The target is Activator of Hsp90 ATPase homologue 1/2-like C-terminal domain-containing protein, from Pseudomonadota.

Target sequence: MNDQIVEPTILTREYDAPIQLVFEAWTKVEHLSKWMVPMPGVSCEFTKADIKAGGESLHKMTMPNGFEMWLYSKYLEIVEPHTVVFVQSVSNEQGEILPSPQMPNWPKEMKTTVKLEENGSKTKLQLIWEPVNASSEEVAAFDSSREQHGAGWGSGLESLEKYLSEV

Starting minibinder sequence: SKAEELLKEVEELKEDIEKIESSEEFHEAFERFRELAKRFQELKKEAEESGNASEEERKILKKISYLLSAIFQFLAMFSPQL

The predicted pose of the binder on its target:
């Protein structure tokens, strides 16, 4: 029996877009690189993009001040057009997982589950975000920041809404 | 000085991001970060071109760079949209 119970962060949204387009926004590099980089001056470069069940992606974000951050993703499940599950980590350029140097107790592996369902011409989205393989200190860091989870993902899901309206 | 003024604004943003409770506040913090990062790049470029930056000014610029990187990482950790 696990000693730790982690309550995930869960958000729901409805998009005025067909389910296939929303699904592609989460699985195609041409979409990801646009909406998941929501501010001018931040670049996103994928050096590996095998976005399928069992696949991986690796991308670098570069800030206007020259700061770079590598992100490694492992795709656990992709069921078109309904489900995308991946685990994302800060990494080096080779995709080796690293702790966050600015938040050393932050979970190294965060799992994102996206579930999509048609609602007429619209799409309902449920996002579930939770640490995996996490120490008790990493779980505590996740638990202590829940207000920021909703704010950050809320902002990201609003960016997705704006992007979908412009496609 | 411009560097000291910028440091104060960056420090204020660092404190404010720990208090974010809404998507609107997150978006605003992100825009503030973008503006401060732009001003930092301009100031860094001026210091490099002049060649006259004091040791004190160089320390302030290094601190601003560190704090901006910390702010970015903080915002990125709570959302993949960065």
């Amino acid at each position: 029996m696990n000693d730790q119970i982690v309550e995930p962060t869960i958000l729901t949204r409805e998009y005025d877009a067909p389910i296939q387009l929303v699904f592609e926004a989460w699985t195609k590099v041409e979409h990801l690189s646009k909406w998941m980089v929501p501010m001018p001056g931040v670049s996103c470069e994928f050096t590996k993009a095998d976005i399928k069940a069992g696949g991986e992606s690796l991308h670098k974000m570069t800030m206007p001040n020259g700061f770079e951050m590598w992100l490694y993703s492992k795709y656990l499940e992709i069921v078109e057009p309904h489900t995308v599950v991946f685990v994302q980590s800060v990494s080096n350029e080779q995709g080796e997982i690293l702790p966050s140097p600015q938040m050393p107790n932050w979970p190294k592996e965060m799992k994102t589950t996206v579930k999509l369902e048609e609602n007429g011409s619209k799409t309902k989205l449920q996002l579930i975000w939770e640490p995996v393989n996490a120490s008790s200190e990493e779980v505590a860091a996740f638990d202590s920041s829940r207000e920021q989870h909703g704010a950050g993902w809320g902002s990201g899901l609003e960016s997705l809404e704006k992007y979908l309206s412009e496609v | 000085s411009k560097a000291e003024e910028l440091l104060k604004e960056v420090e204020e943003l660092k404190e404010d991001i720990e208090k974010i409770e809404s998507s609107e506040e997150f978006h605003e913090a992100f825009e503030r970060f973008r503006e401060l990062a732009k001003r930092f790049q301009e100031l860094k470029k001026e210091a490099e071109e002049s060649g006259n930056a004091s040791e004190e000014e160089r320390k302030i610029l290094k601190k601003i760079s560190y704090l901006l990187s910390a702010i970015f990482q903080f915002l990125a950790m709570f959302s993949p949209q960065l």

None of these binders was made or tested; their structures and binding effects are computed predictions.

## Variant 1: S69N, A76V, F78M

In the binder's third helix, Ser69 touched target Phe67, Ala76 touched target Met69, and Phe78 lay against target Trp106, Ser145, Gln148 and His149. With S69N, A76V and F78M introduced, predicted affinity rose, making this the current lead.

Asn69 and Met78 kept those neighbours, Met78 added a backbone hydrogen bond to target Trp153, and Val76 also reached target Met61. Better nonpolar packing may have helped, though no single substitution can take the credit.

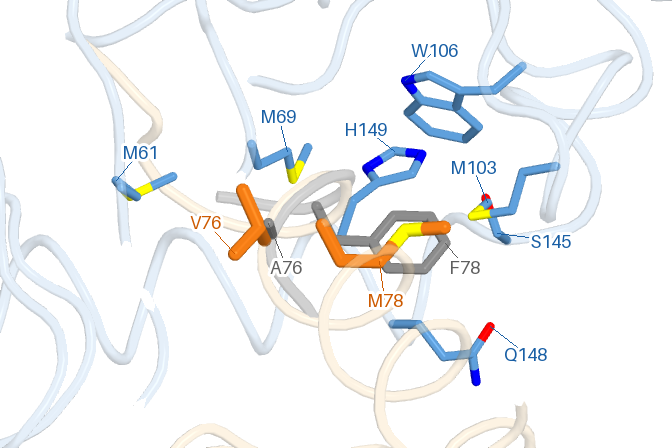
F78M and A76V (old side chains gray, new orange) among target residues in blue, including Met61, Met69 and Trp106. The close-ups each come from a single predicted structure, whose polar contacts are dashed; some don't hold up in repeat predictions, and the text doesn't count them.

## Variant 2: Q73V

Binder Gln73, in the same helix, rested against target Phe67 and Gln102. The model indicated improved binding for Q73V, which was carried forward.

Val73 touched target Phe67, Pro101 and Met103. A small hydrophobic side chain probably suited this nonpolar patch, outweighing the lost hydrogen bond between binder Tyr66 and target Gln102.

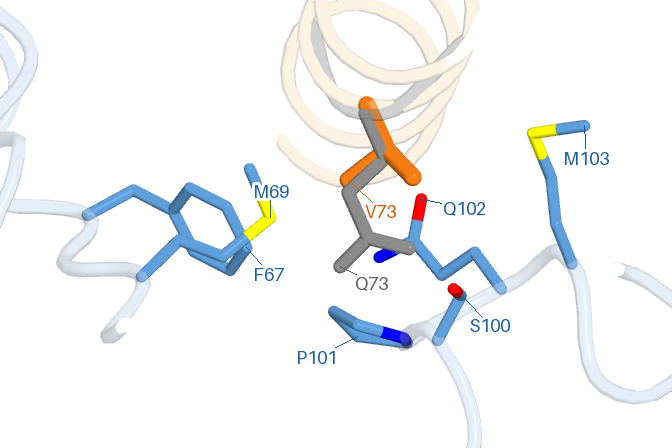
Q73V with target Phe67, Pro101, Gln102 and Met103.

## Variant 3: S79I

Ser79, in the binder's tail, sat against target Gly152. The S79I variant was predicted to be less able to bind.

Ile79 still met that glycine, but binder Met78 lost contact with target His149. Glycine lets a partner approach a helix closely, so a branched side chain may have crowded this spot.

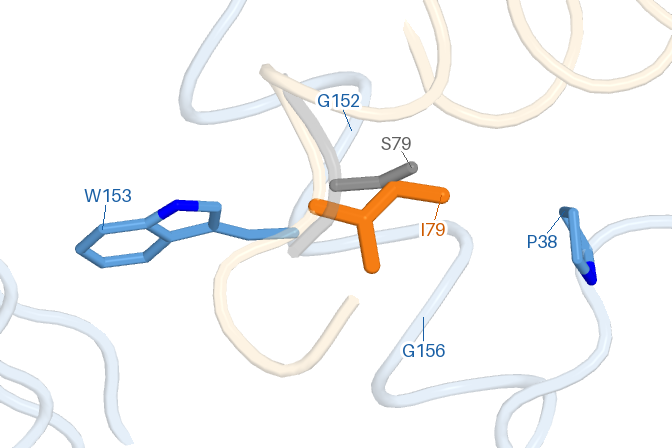
S79I near target Gly152, Trp153 and Gly156.

## Variant 4: E18F, I20L, N69F

Binder Glu18, in the first helix, and Ile20, just beyond it, hydrogen-bonded through their backbones to target Gln148. Binder Asn69 hydrogen-bonded to target Asn65 and touched Phe67. The computed binding call for E18F, I20L and N69F was a large loss.

Both backbone bonds survived. Phe69 reached target Pro101 and Gln102 but gave up the Asn65 bond, one possible cause among the combined changes.

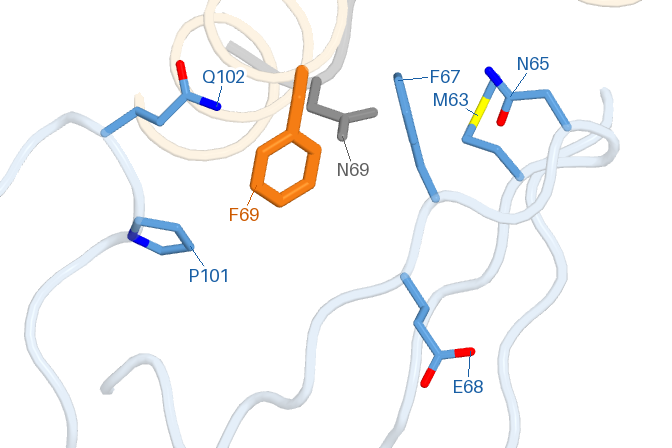
N69F with target Asn65, Phe67, Pro101 and Gln102.

## Variant 5: N69F

Here only binder Asn69, beside target Asn65 and Phe67, was replaced. With N69F introduced, predicted affinity fell.

Again the ring reached target Pro101 and Gln102, the hydrogen bond vanished, and binder Val73 lost target Phe67. The ring probably disturbed its neighbours' fit. The steeper fall in variant 4 suggests that E18F, I20L or both carried a further cost.

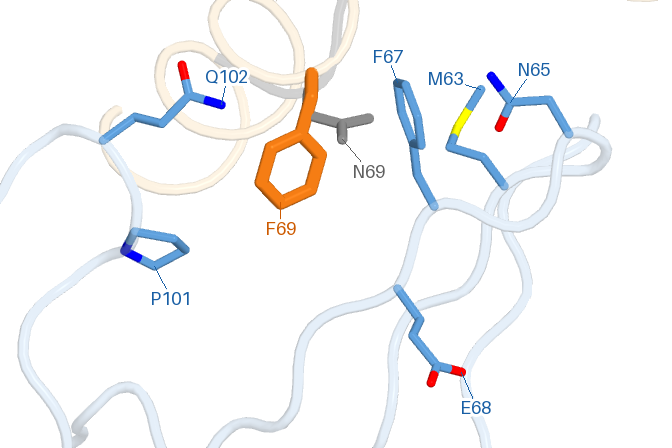
N69F among target Met63, Asn65, Phe67 and Pro101.

## Variant 6: F26R, F74Y

Phe26, in the binder's second helix, covered target Ala151, Gly152 and Ser155, while binder Phe74 touched target Met103 and Gln148. Modelling of F26R with F74Y gave impaired binding.

Tyr74 kept its partners, whereas Arg26 retained only target Gly152. A flat ring plausibly covers these small helical residues better than a flexible, charged chain, although F26R was not tried alone.

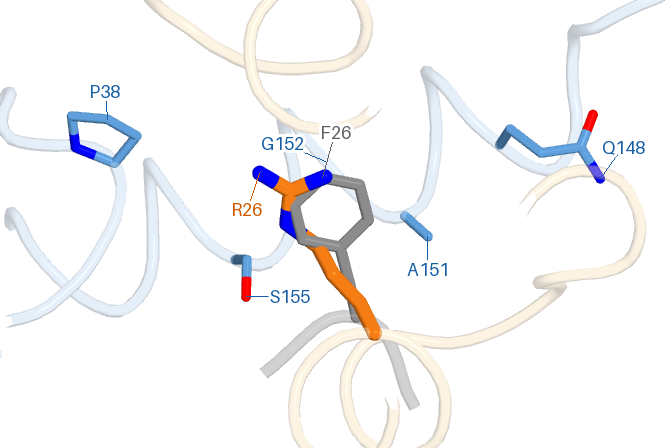
F26R with target Ala151, Gly152 and Ser155.

## Variant 7: L68W, F72L, Q81R

Binder Leu68 grazed target Met63, Phe72 nestled against target Val42, Met63 and Phe67, and the tail's Gln81 brushed target Met36 and Gln88. Together, L68W, F72L and Q81R were expected to leave the binder less able to bind.

Trp68 met target Asn65, and Arg81 touched target Met36 and Pro38 and hydrogen-bonded to Ser155. However, the smaller Leu72 lost target Val42, and other binder residues lost contacts too. Those losses may have outweighed the gains.

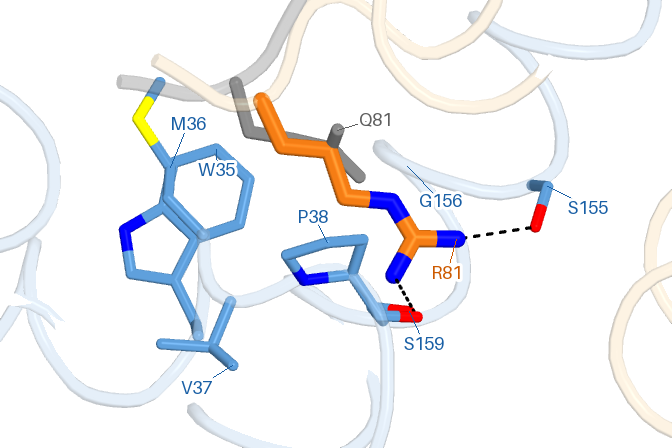
Q81R with target Met36, Pro38 and Ser155.

## Variant 8: N69S, V73Q, M78F

These substitutions restored starting residues where binder Asn69 met target Asn65, Val73 met target Phe67, Pro101 and Met103, and Met78 sat by target Trp106. The predicted result was a large loss of binding.

Gln73 hydrogen-bonded to the backbone of target Gln102, and Phe78 gained target Met103 and Trp129. The Asn65 bond and the valine's nonpolar contacts disappeared, and probably mattered more, consistent with variant 2.

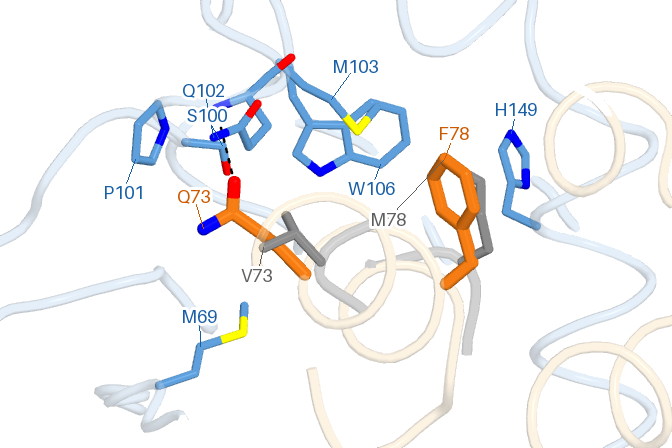
M78F and V73Q with target Pro101, Gln102, Met103 and Trp106.

## Variant 9: E21L

Binder Glu21, in a loop, lay against the similarly charged target Glu147. With E21L introduced, predicted affinity held steady, and the current lead stayed.

Leu21 kept the contact without the charge, suggesting that the repulsion had cost little.

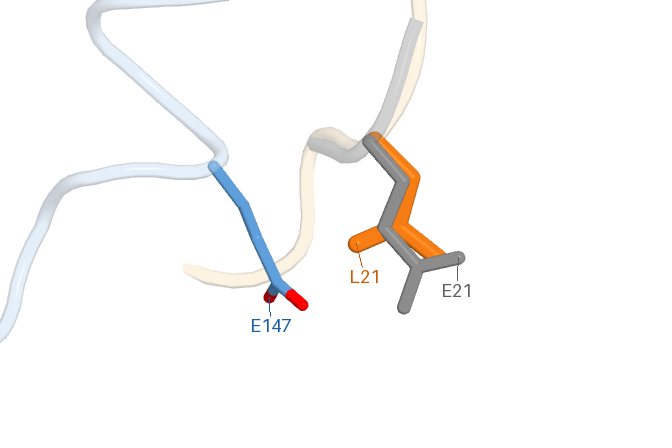
E21L beside target Glu147.

## Variant 10: E21Q

E21Q replaced the same binder glutamate, next to target Glu147, with its neutral amide. The model reported essentially unaltered binding.

Gln21 hydrogen-bonded to target Glu147. Such bonds often merely replace bonds to water, which could explain the lack of benefit.

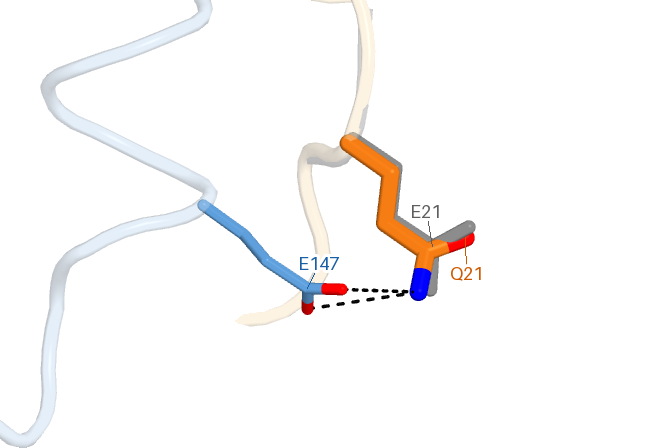
E21Q beside target Glu147.

## Variant 11: I20M, M78F

Binder Ile20 bonded through its backbone to target Gln148, and Met78 touched target Trp106, Ser145, Gln148 and His149. The variant carrying I20M and M78F was predicted to bind less well.

Met20 kept the bond, and Phe78 additionally reached target Met103 and Trp129. These contacts do not explain the decline, and either substitution could have caused it.

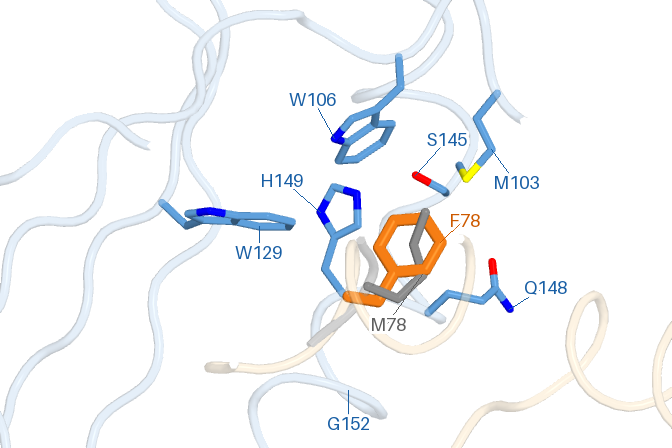
M78F with target Met103, Trp106, Trp129 and His149.

## Variant 12: I17T, S23Y, A70L

Binder Ile17 skimmed target Gln148, Ser23 touched target Ser155 and hydrogen-bonded to Glu158, and Ala70 made a backbone hydrogen bond to target Gln102. The computed call for I17T, S23Y and A70L was a loss of binding.

Thr17 remained peripheral, Tyr23 spread over target Gly154, Ser155 and Glu158, and Leu70 still touched target Gln102. Both hydrogen bonds were gone, and the added bulk apparently did not compensate.

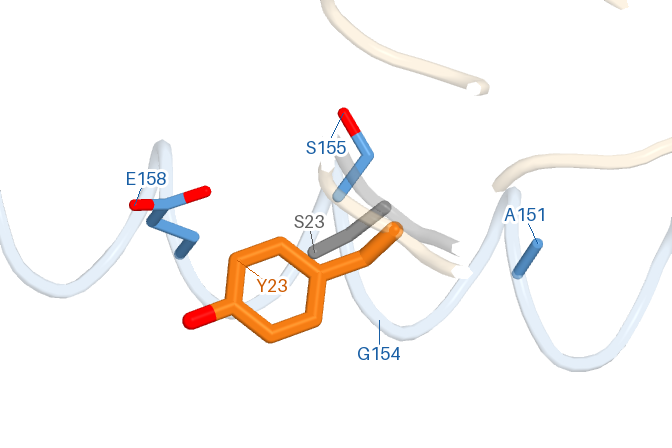
S23Y with target Gly154, Ser155 and Glu158.

## Variant 13: E21K, F74K, M77L

Binder Glu21 faced target Glu147, Phe74 touched target Met103 and Gln148, and Met77 lay among target Met69, Val90, Met103 and Trp106. With E21K, F74K and M77L introduced, modelled affinity stayed about level, and none was kept.

Lys21 stayed by target Glu147, Lys74 retained only target Met103, and Leu77 lost only target Val90. Either each change was tolerated or opposing effects cancelled.

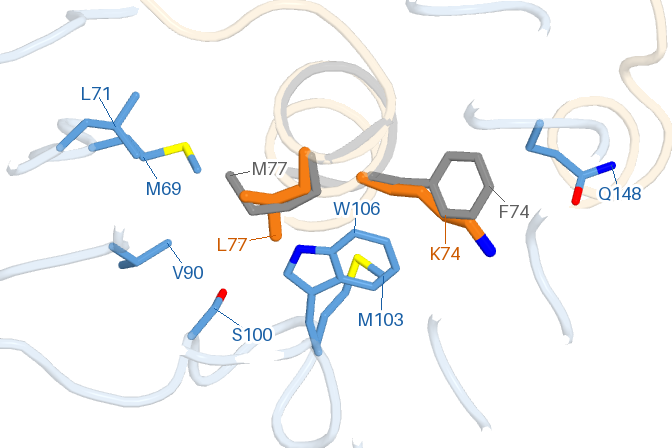
M77L and F74K with target Met69, Val90, Met103 and Trp106.

## Variant 14: E21R, M78Y

Binder Glu21 adjoined target Glu147, and Met78 occupied the site by target Trp106 and His149. Model output for E21R with M78Y showed little change in binding.

Arg21 kept its neighbour, and Tyr78 gained target Met103 as binder Phe74 lost it. The site apparently could accept a ring, unless the arginine masked a cost.

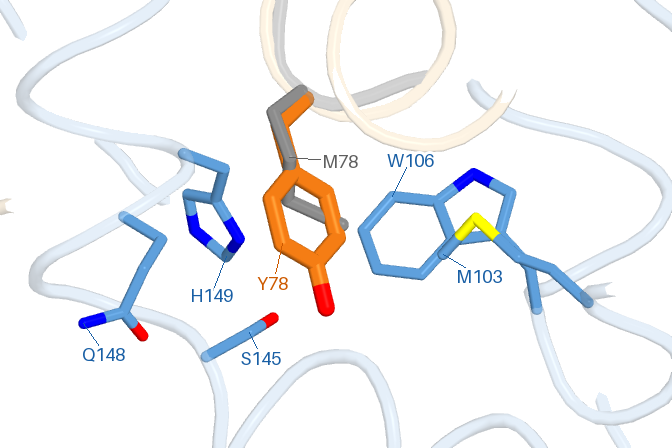
M78Y with target Met103, Trp106 and His149.

## Variant 15: L82M

The binder's C-terminal Leu82 touched target Leu32, Met36 and His59. L82M was predicted to leave the binder better able to bind, and this variant became the current lead.

Met82 kept target Leu32 and Met36, while the backbone of binder Gln81 gained a hydrogen bond to target Gln88. The unbranched side chain may have let the tail settle more comfortably.

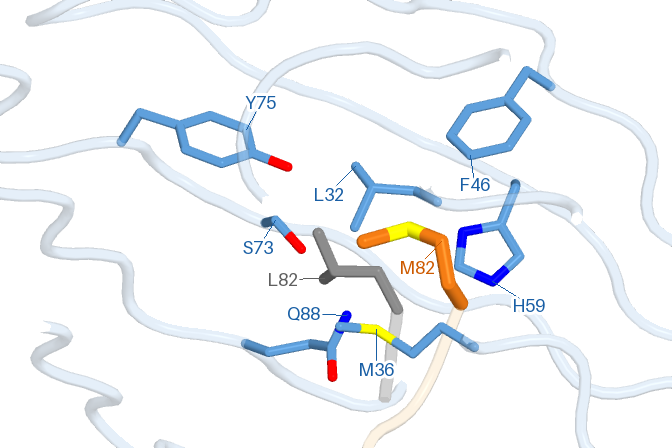
L82M with target Leu32, Met36, His59 and Gln88.

## Variant 16: R34V, M77L

Arg34, in the binder's second helix, touched target Pro40, and Met77 met target Val90, Met103 and Trp106. The computed binding call for R34V with M77L was a gain, and both were carried forward.

Val34 lay against target Met39, and Leu77 traded target Val90 for Met69. Binder Glu31 and Lys38 reached target Met39 and Pro64, respectively, although the bond to target Asn65 was lost. The second helix may have fitted these nonpolar loop residues better, but neither substitution was isolated.

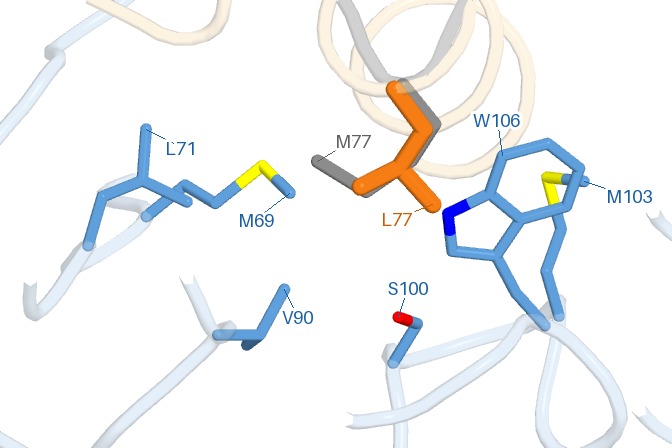
M77L with target Met69, Val90, Met103 and Trp106.

## Variant 17: E18G, K38F, A70I

Binder Glu18 bonded to target Gln148, Lys38 touched target Pro64, and Ala70 touched target Gln102. With E18G, K38F and A70I introduced, predicted affinity hardly moved, so the current lead stood.

Gly18 preserved the bond, which needed only backbone. Ile70 kept its partner, and Phe38 added target Gly41, seemingly without net benefit.

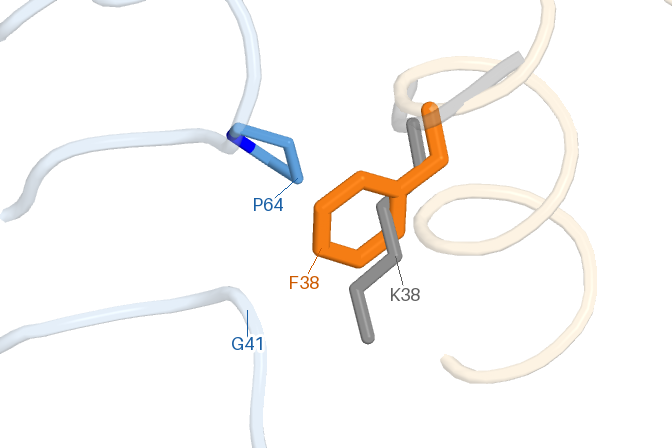
K38F with target Gly41 and Pro64.

## Variant 18: E18G, F74T

Binder Glu18 and Phe74 both met target Gln148, and the ring also touched target Met103. The model gave roughly unaltered binding for E18G with F74T, and neither was kept.

Gly18 held the backbone bond and Thr74 still reached target Met103, suggesting that the ring was dispensable.

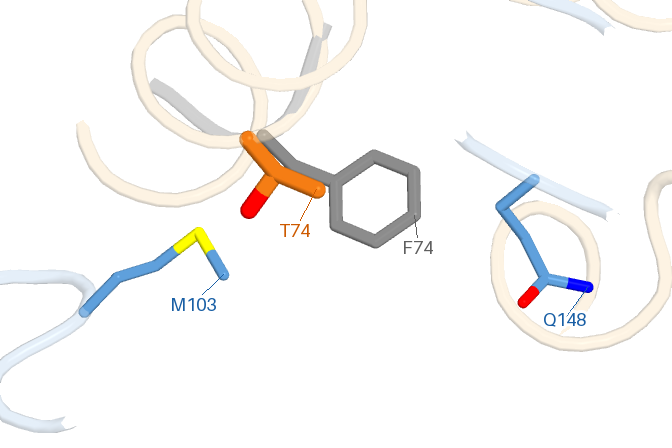
F74T with target Met103 and Gln148.

## What the predictions favor

The best design was variant 16, carrying R34V, S69N, Q73V, A76V, M77L, F78M and L82M. It was predicted to bind far better than the start, with a confidently modelled interface.

Final sequence: SKAEELLKEVEELKEDIEKIESSEEFHEAFERFVELAKRFQELKKEAEESGNASEEERKILKKISYLLNAIFVFLVLMSPQM

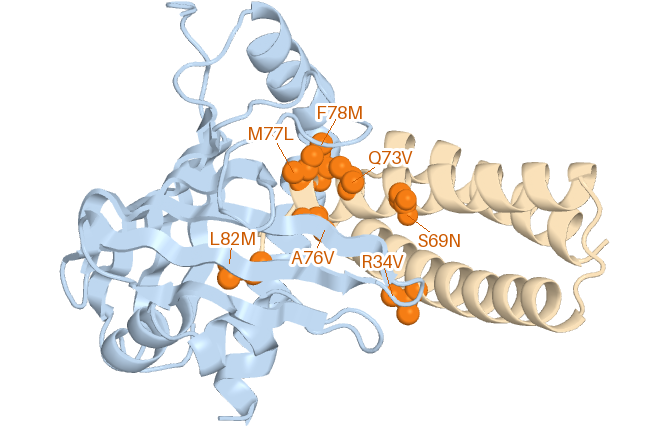
The final complex, with the target pale blue, the binder pale orange and side chains that differ from the start as orange spheres.

The predictions favor a hydrophobic face on the binder's third helix, with Phe72, Val73, Val76, Leu77 and Met78 against the target's methionines, Phe67 and Trp106. Valine at 73 and methionine at 82 have the clearest support, since each helped alone, although Met82 was not among the final interface contacts. On the binder's second helix, the favored arrangement places a flat ring at 26 over target Gly152 and a valine at 34 beside target Met39.

Around this core, the predictions favor small residues on the binder: polar Ser23, Asn69 and Ser79, along with Ala70. Binder positions 18 and 20 bond through their backbones, while 21 and 74 tolerated varied chemistry. Bulky hydrophobic side chains at 69 or 79 are best avoided. On weaker evidence from combined substitutions, so are tyrosine at 23, phenylalanine at 78, and removing the rings at 26 or 72.